# Side-chain substitutions in a nanobody against a tetratricopeptide repeat protein

The target is a tetratricopeptide repeat protein from Cryobacterium, or possibly one domain of it. The site is a helical surface where hydrophobic side chains lie among charged, mostly acidic ones.

Target sequence: MHEWTRLAAYARQHRGKVYFDQGNFDGALADFTAAVFLREKDGADADELDSSLLAVAVVESHIAARGLPA

Starting nanobody (VHH): EVQLLESGGGEVQPGGSLRLSCAASGFTGTVPLMSWYRQAPGKQREWVSTILDVGATDYAESVKGRFTISRDNAKNTLYLQMSSLRAEDTAVYYCATKIIYTDPGYELKAKRYWGQGTLVTVKP

Backbone model:
Amino acid sequence: MHEWTRLAAYARQHRGKVYFDQGNFDGALADFTAAVFLREKDGADADELDSSLLAVAVVESHIAARGLPA
Amino acid sequence: EVQLLESGGGEVQPGGSLRLSCAASGFTGTVPLMSWYRQAPGKQREWVSTILDVGATDYAESVKGRFTISRDNAKNTLYLQMSSLRAEDTAVYYCATKIIYTDPGYELKAKRYWGQGTLVTVKP
């Protein structure tokens, strides 16, 4: 019965990947973070949640590397 | 030994406040995600709030604006500040974490840990 939430998390993960490939790291971070929260609260299987967590970590490393946003 | 130990539960009047703590010990990897869940009598355990190591937070709609999650990475401690408490917030509150790590060969692995819970009772 979690089909809607699972689909929403998948959509956010997918769009986050598109933003990441475009170099829009702030947009990617927002979408991957949303996917983490949706998958955590819905009790998604470990692989899906872990994929979203890894995506957040990767995006954060790119943001940290681009210099100094305040 | 990996342990999660909740504290701070108790009895409170409606409209009152409590602060829950969860001390995490025995972890050697990154703790990217810490969460609060709760379980009221006769109900399923439900997600309350999550905080990521990168600082992002989210909340169940039923607690938004009343509960604040935070963490102290130096002490490896998770907090939940609860305000404007209602009778429906009565539950056992559980701390949970998820550790992720990559094996050689880049296979993603995860493990979830639960505390024993701390009881919050809001008198009707």

The target–binder complexes are computer models, and every binding outcome is predicted from them rather than measured. Numbering runs sequentially along each chain, without an antibody scheme, and residues belong to the binder unless assigned to the target. Each mutant is compared with the parent, the best design up to that point.

## 1. p.Asp58Ser

Asp58 in CDR2 lies against target Phe37. With serine here, predicted binding is improved, and the mutant becomes the parent. Ser58 keeps the contact, probably suiting the aromatic ring better than a carboxylate does. Elsewhere, Lys98 gains a salt bridge to target Asp50 and packing against target Leu53, while Leu33 leaves target Leu49 and Asp53 nears the like-charged target Glu60.

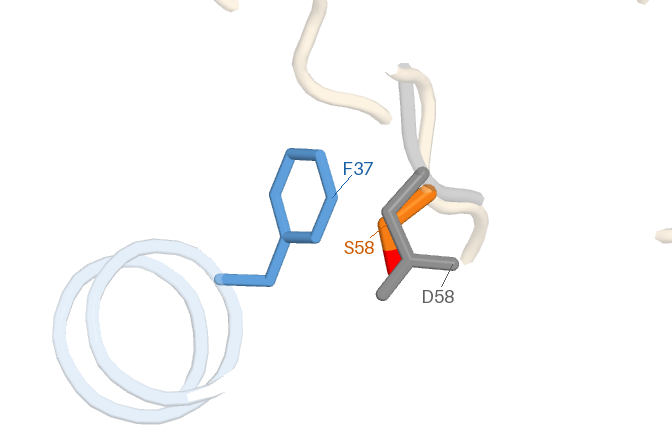
The p.Asp58Ser substitution beside target Phe37, with the old side chain gray, the new one orange and the target blue. Only one of the repeated predictions is pictured each time, with dashes for its possible hydrogen bonds; the description keeps to bonds found in a majority of the models.

## 2. p.Ser35Arg

Ser35 in CDR1 hydrogen-bonds to target Glu40. Arginine brings a large predicted loss, so serine stays. The mutant cannot be placed reliably on the target. Although its charge complements glutamate, arginine may be too long for this space.

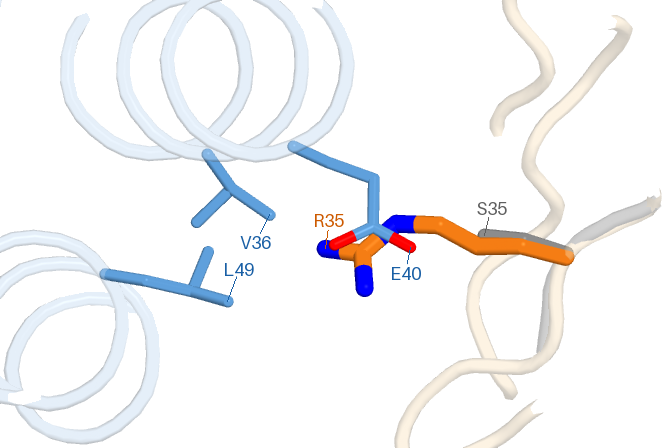
The p.Ser35Arg mutant laid onto the parent's pose, with target Val36, Glu40 and Leu49.

## 3. p.Pro32Ala

Pro32 in CDR1 has no consistent target contact. Predicted affinity is higher with alanine, which is carried forward. Ala32 only grazes target Leu53, so the benefit may come from freeing the loop backbone of proline's ring.

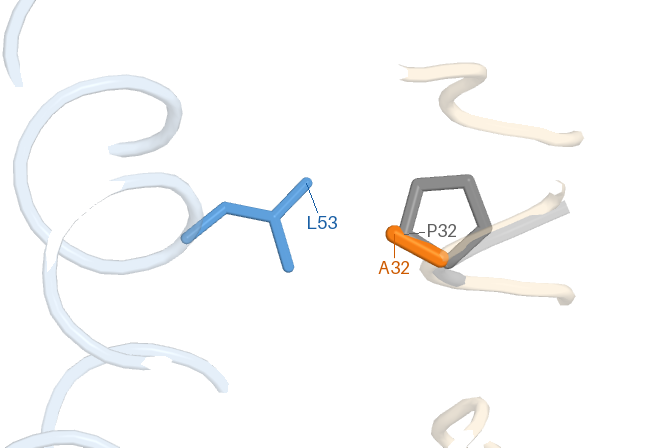
The p.Pro32Ala substitution beside target Leu53.

## 4. p.Leu52Met and p.Leu108Asn

Leu52 in CDR2 contacts target Thr33, Val36 and Phe37, while Leu108 in CDR3 meets target Leu54. Together the substitutions reduce predicted binding, and neither is kept. Both positions retain their contacts, and Met52 adds target Val56. A polar amide against leucine may be unfavorable, as may methionine's flexibility, but their effects cannot be separated.

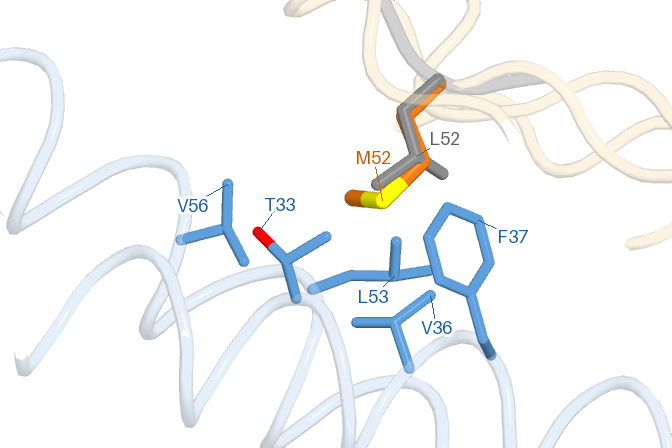
The p.Leu52Met substitution among target Thr33, Val36, Phe37, Leu53 and Val56.

## 5. p.Ala56Val and p.Lys98Ser

Ala56 in CDR2 touches target Phe37. Lys98 in CDR3 runs along target Leu49 and Leu53 and pairs with target Asp50. The double mutant has much lower predicted affinity and is dropped. No dependable pose emerges. Serine lacks lysine's reach and charge, and branched valine may crowd the ring, so either could be responsible.

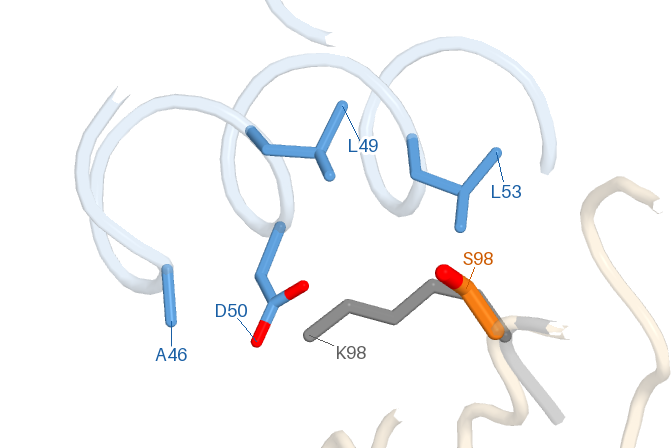
The p.Lys98Ser substitution laid onto the parent's pose, with target Ala46, Leu49, Asp50 and Leu53.

## 6. p.Glu107Ser and p.Ala110Val

In CDR3, Glu107 makes no lasting target contact, and Ala110 rests against target Asp50. The pair yields a predicted gain, and both enter the parent. Val110 keeps alanine's contact and also reaches target Leu54, while Ser107 remains unengaged. Added hydrophobic packing, less negative charge near an acidic target, or both could explain the result.

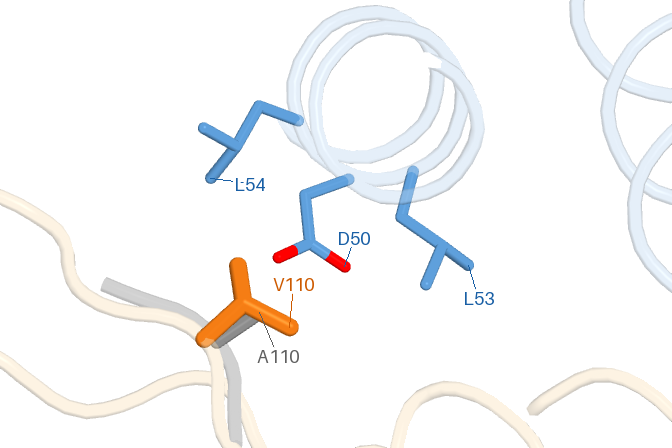
The p.Ala110Val substitution with target Asp50, Leu53 and Leu54.

## 7. p.Thr50Asp

Thr50 in CDR2 sits against target Phe37 and Glu40. Predicted binding is sharply reduced by aspartate, so threonine remains. The model finds no convincing arrangement, plausibly because the new carboxylate would repel target Glu40.

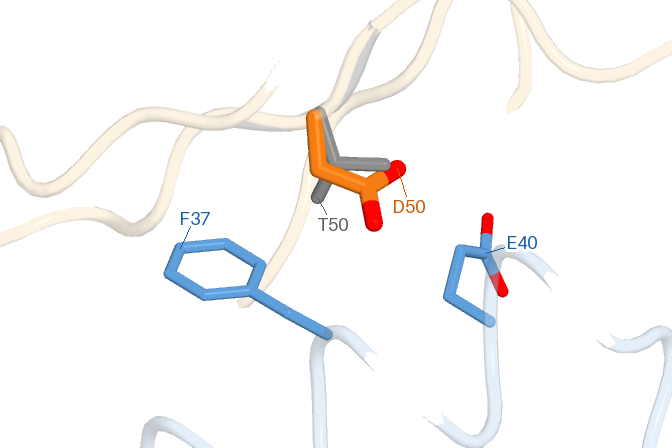
The p.Thr50Asp mutant laid onto the parent's pose, with target Phe37 and Glu40.

## 8. p.Leu33His

Leu33 in CDR1 contacts target Glu40 and Leu53. Histidine gives far lower predicted affinity and is rejected. His33 nevertheless keeps these contacts and hydrogen-bonds to target Glu40, which also gains a hydrogen bond from Thr50 and packing from Trp47. The contacts do not explain the result, though burying a polar ring may be costly.

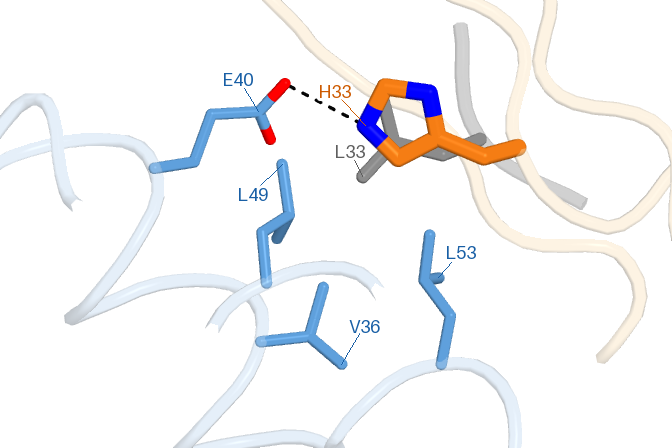
The p.Leu33His substitution among target Val36, Glu40, Leu49 and Leu53.

## 9. p.Lys98Arg

Lys98 lies across target Leu49 and Leu53 and forms a salt bridge with target Asp50. Arginine produces a predicted loss, leaving the parent as it is. Arg98 preserves these interactions and adds a bridge to target Glu40; Ala32 settles against target Leu53, but Leu52 loses target Val36. The broader guanidinium group may disturb the surrounding fit.

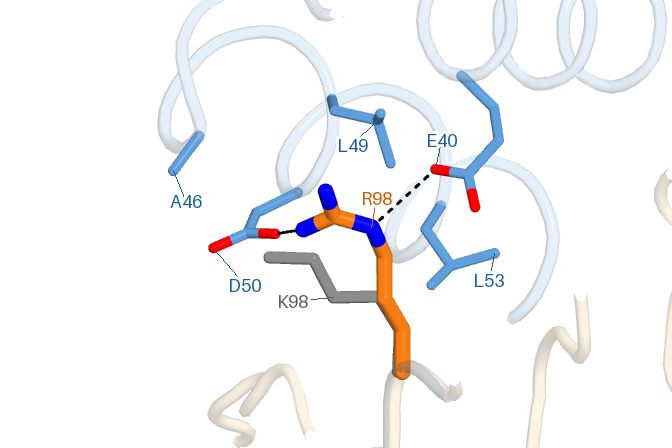
The p.Lys98Arg substitution with target Glu40, Ala46, Leu49, Asp50 and Leu53.

## 10. p.Ala56Leu and p.Val110Ala

Ala56 meets target Phe37, and Val110 meets target Asp50 and Leu54. Predicted affinity is lower for this pair, which is discarded. Leu56 adds target Thr33, but Ala110 no longer reaches target Leu54, and Val54 loses target Glu60. Lost packing at position 110 is a plausible cause, although leucine's bulk may contribute.

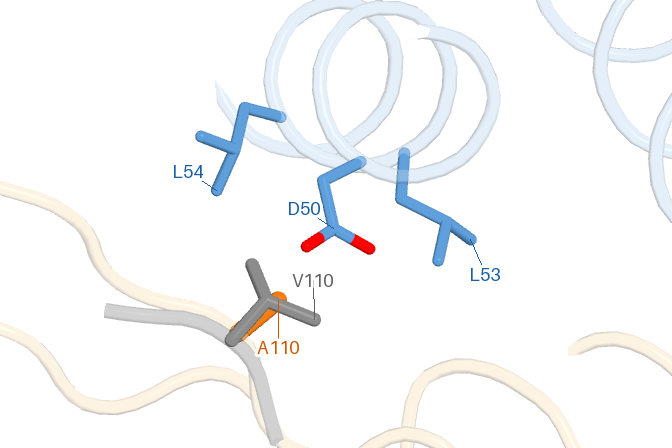
The p.Val110Ala substitution with target Asp50, Leu53 and Leu54.

## 11. p.Leu108Ile

Leu108 rests on target Leu54. With isoleucine, predicted binding is essentially unchanged, and the parent keeps leucine. Ile108 only brushes that residue, while Val54 picks up target Val56. The position seems to tolerate a different hydrophobic shape.

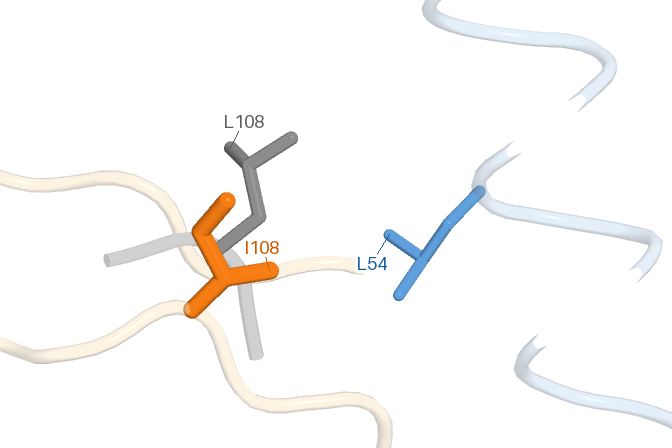
The p.Leu108Ile substitution beside target Leu54.

## 12. p.Ser35Lys and p.Lys98Thr

Ser35 hydrogen-bonds to target Glu40, and Lys98 engages target Leu49, Asp50 and Leu53. Replacing both causes a large predicted loss, and the parent stands. The mutant's placement is uncertain. Lysine may overfill position 35, and threonine cannot supply a salt bridge, but neither effect is isolated.

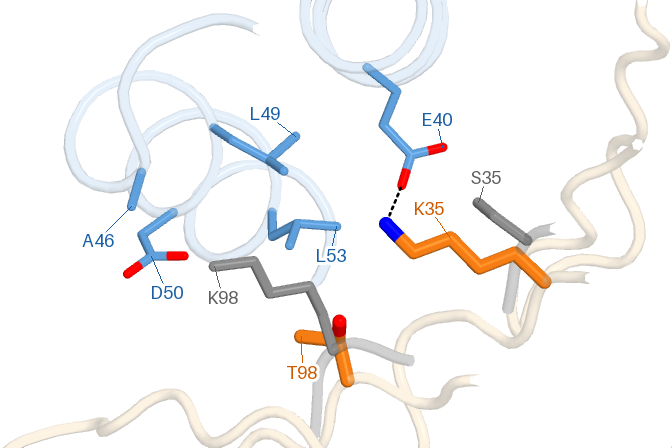
The p.Lys98Thr and p.Ser35Lys substitutions with target Glu40, Ala46, Leu49, Asp50 and Leu53.

## 13. p.Ser58Ile and p.Arg112Thr

Ser58 touches target Phe37, while Arg112 in CDR3 forms a salt bridge with target Glu40. Predicted binding is greatly reduced, and neither substitution is retained. There is no trustworthy complex to inspect. Removal of the charge pair is a likely contributor, though isoleucine could also crowd the aromatic ring.

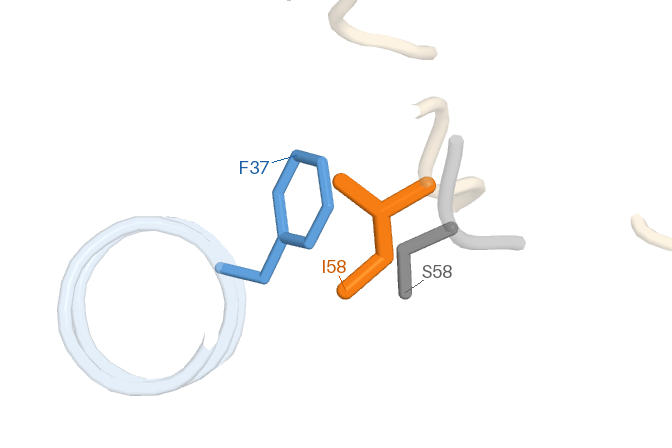
The p.Ser58Ile substitution beside target Phe37.

## 14. p.Ala56Val and p.Val110Trp

Ala56 borders target Phe37, and Val110 contacts target Asp50 and Leu54. Enlarging both leaves predicted affinity much lower, so the mutant is set aside. Its pose is unresolved. Tryptophan may be too bulky, but Val56 also appears in mutant 5 and could contribute in both cases.

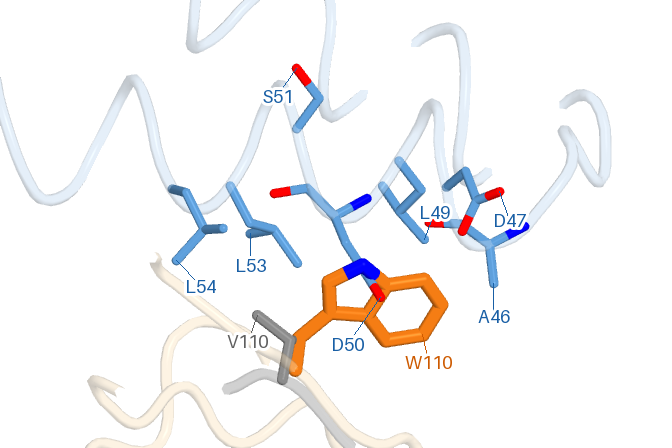
The p.Val110Trp substitution laid onto the parent's pose, with target Ala46, Asp47, Leu49, Asp50, Ser51, Leu53 and Leu54.

## 15. p.Val110Tyr

Val110, against target Asp50 and Leu54, now changes alone. The result is a predicted loss, and valine stays. Tyr110 contacts target Asp50 and Leu53 and hydrogen-bonds to the backbone of target Leu54. However, Ile100 and Leu108 lose their packing on target Leu54, and Leu52 loses target Thr33. The ring apparently displaces more useful contacts than it supplies.

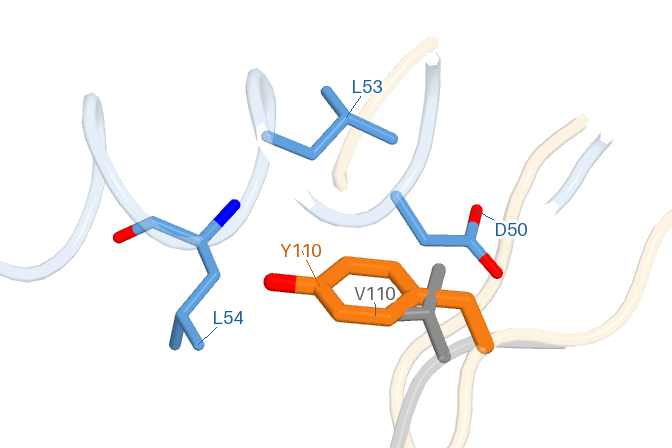
The p.Val110Tyr substitution with target Asp50, Leu53 and Leu54.

## 16. p.Val54Gly

Val54 in CDR2 leans on target Glu60. Glycine improves predicted binding and joins the parent. Gly54 makes only marginal contact with the glutamate, so added packing is not the explanation. Removing a hydrophobic group from beside a charge may help, as may greater backbone freedom.

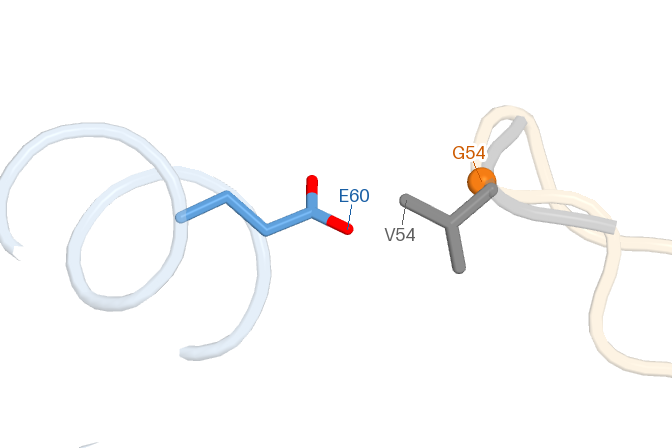
The p.Val54Gly substitution beside target Glu60.

## 17. p.Arg112Glu

Arg112 pairs with target Glu40. Predicted affinity is far lower when its charge is reversed, so arginine is retained. Glu112 has no stable target contact, which suggests repulsion. Target Glu40 loses packing from Tyr37 while gaining contact with Trp47 and a hydrogen bond from Thr50. Leu52 also loses target Val36, and Ala32 gains target Leu53.

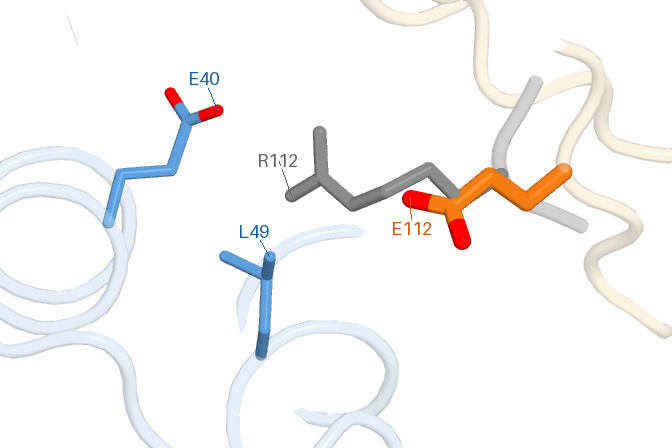
The p.Arg112Glu substitution with target Glu40 and Leu49.

## The resulting design

The best design is mutant 16, which carries p.Pro32Ala, p.Val54Gly, p.Asp58Ser, p.Glu107Ser and p.Ala110Val. Its predicted affinity is far higher than that of the starting nanobody, and its interface is modeled with confidence.

Final sequence: EVQLLESGGGEVQPGGSLRLSCAASGFTGTVALMSWYRQAPGKQREWVSTILDGGATSYAESVKGRFTISRDNAKNTLYLQMSSLRAEDTAVYYCATKIIYTDPGYSLKVKRYWGQGTLVTVKP

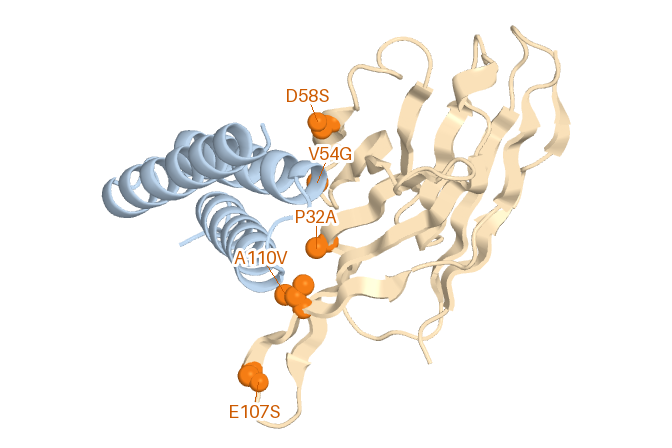
The whole final complex, with the target pale blue, the binder pale orange and side chains that differ from the start as orange spheres.

## What this target wants from a binder

The predictions favor a binder organized around target Glu40, with a small hydrogen-bonding Ser35, a positive Arg112, a neutral Thr50 and an aliphatic Leu33. Framework Tyr37 also hydrogen-bonds to this glutamate, and Trp47 contacts target Lys41, though neither is varied. At position 98, lysine is preferred even to arginine for spanning target Leu49 and Leu53 and pairing with target Asp50.

Around target Leu54, the models favor medium-sized hydrophobic side chains: Ile100, leucine or isoleucine at 108, and Val110. Target Phe37 is met by uncharged Leu52, Ala56 and Ser58, although the evidence for positions 52 and 56 comes only from paired substitutions. At the margins, Ala32 and Gly54 are preferred to proline and valine.

The predictions disfavor long side chains at 35, histidine at 33, aromatic rings at 110, and acidic residues at 50, 58 or 112. An extra hydrogen bond or salt bridge does not ensure a predicted gain, particularly when neighboring packing is lost.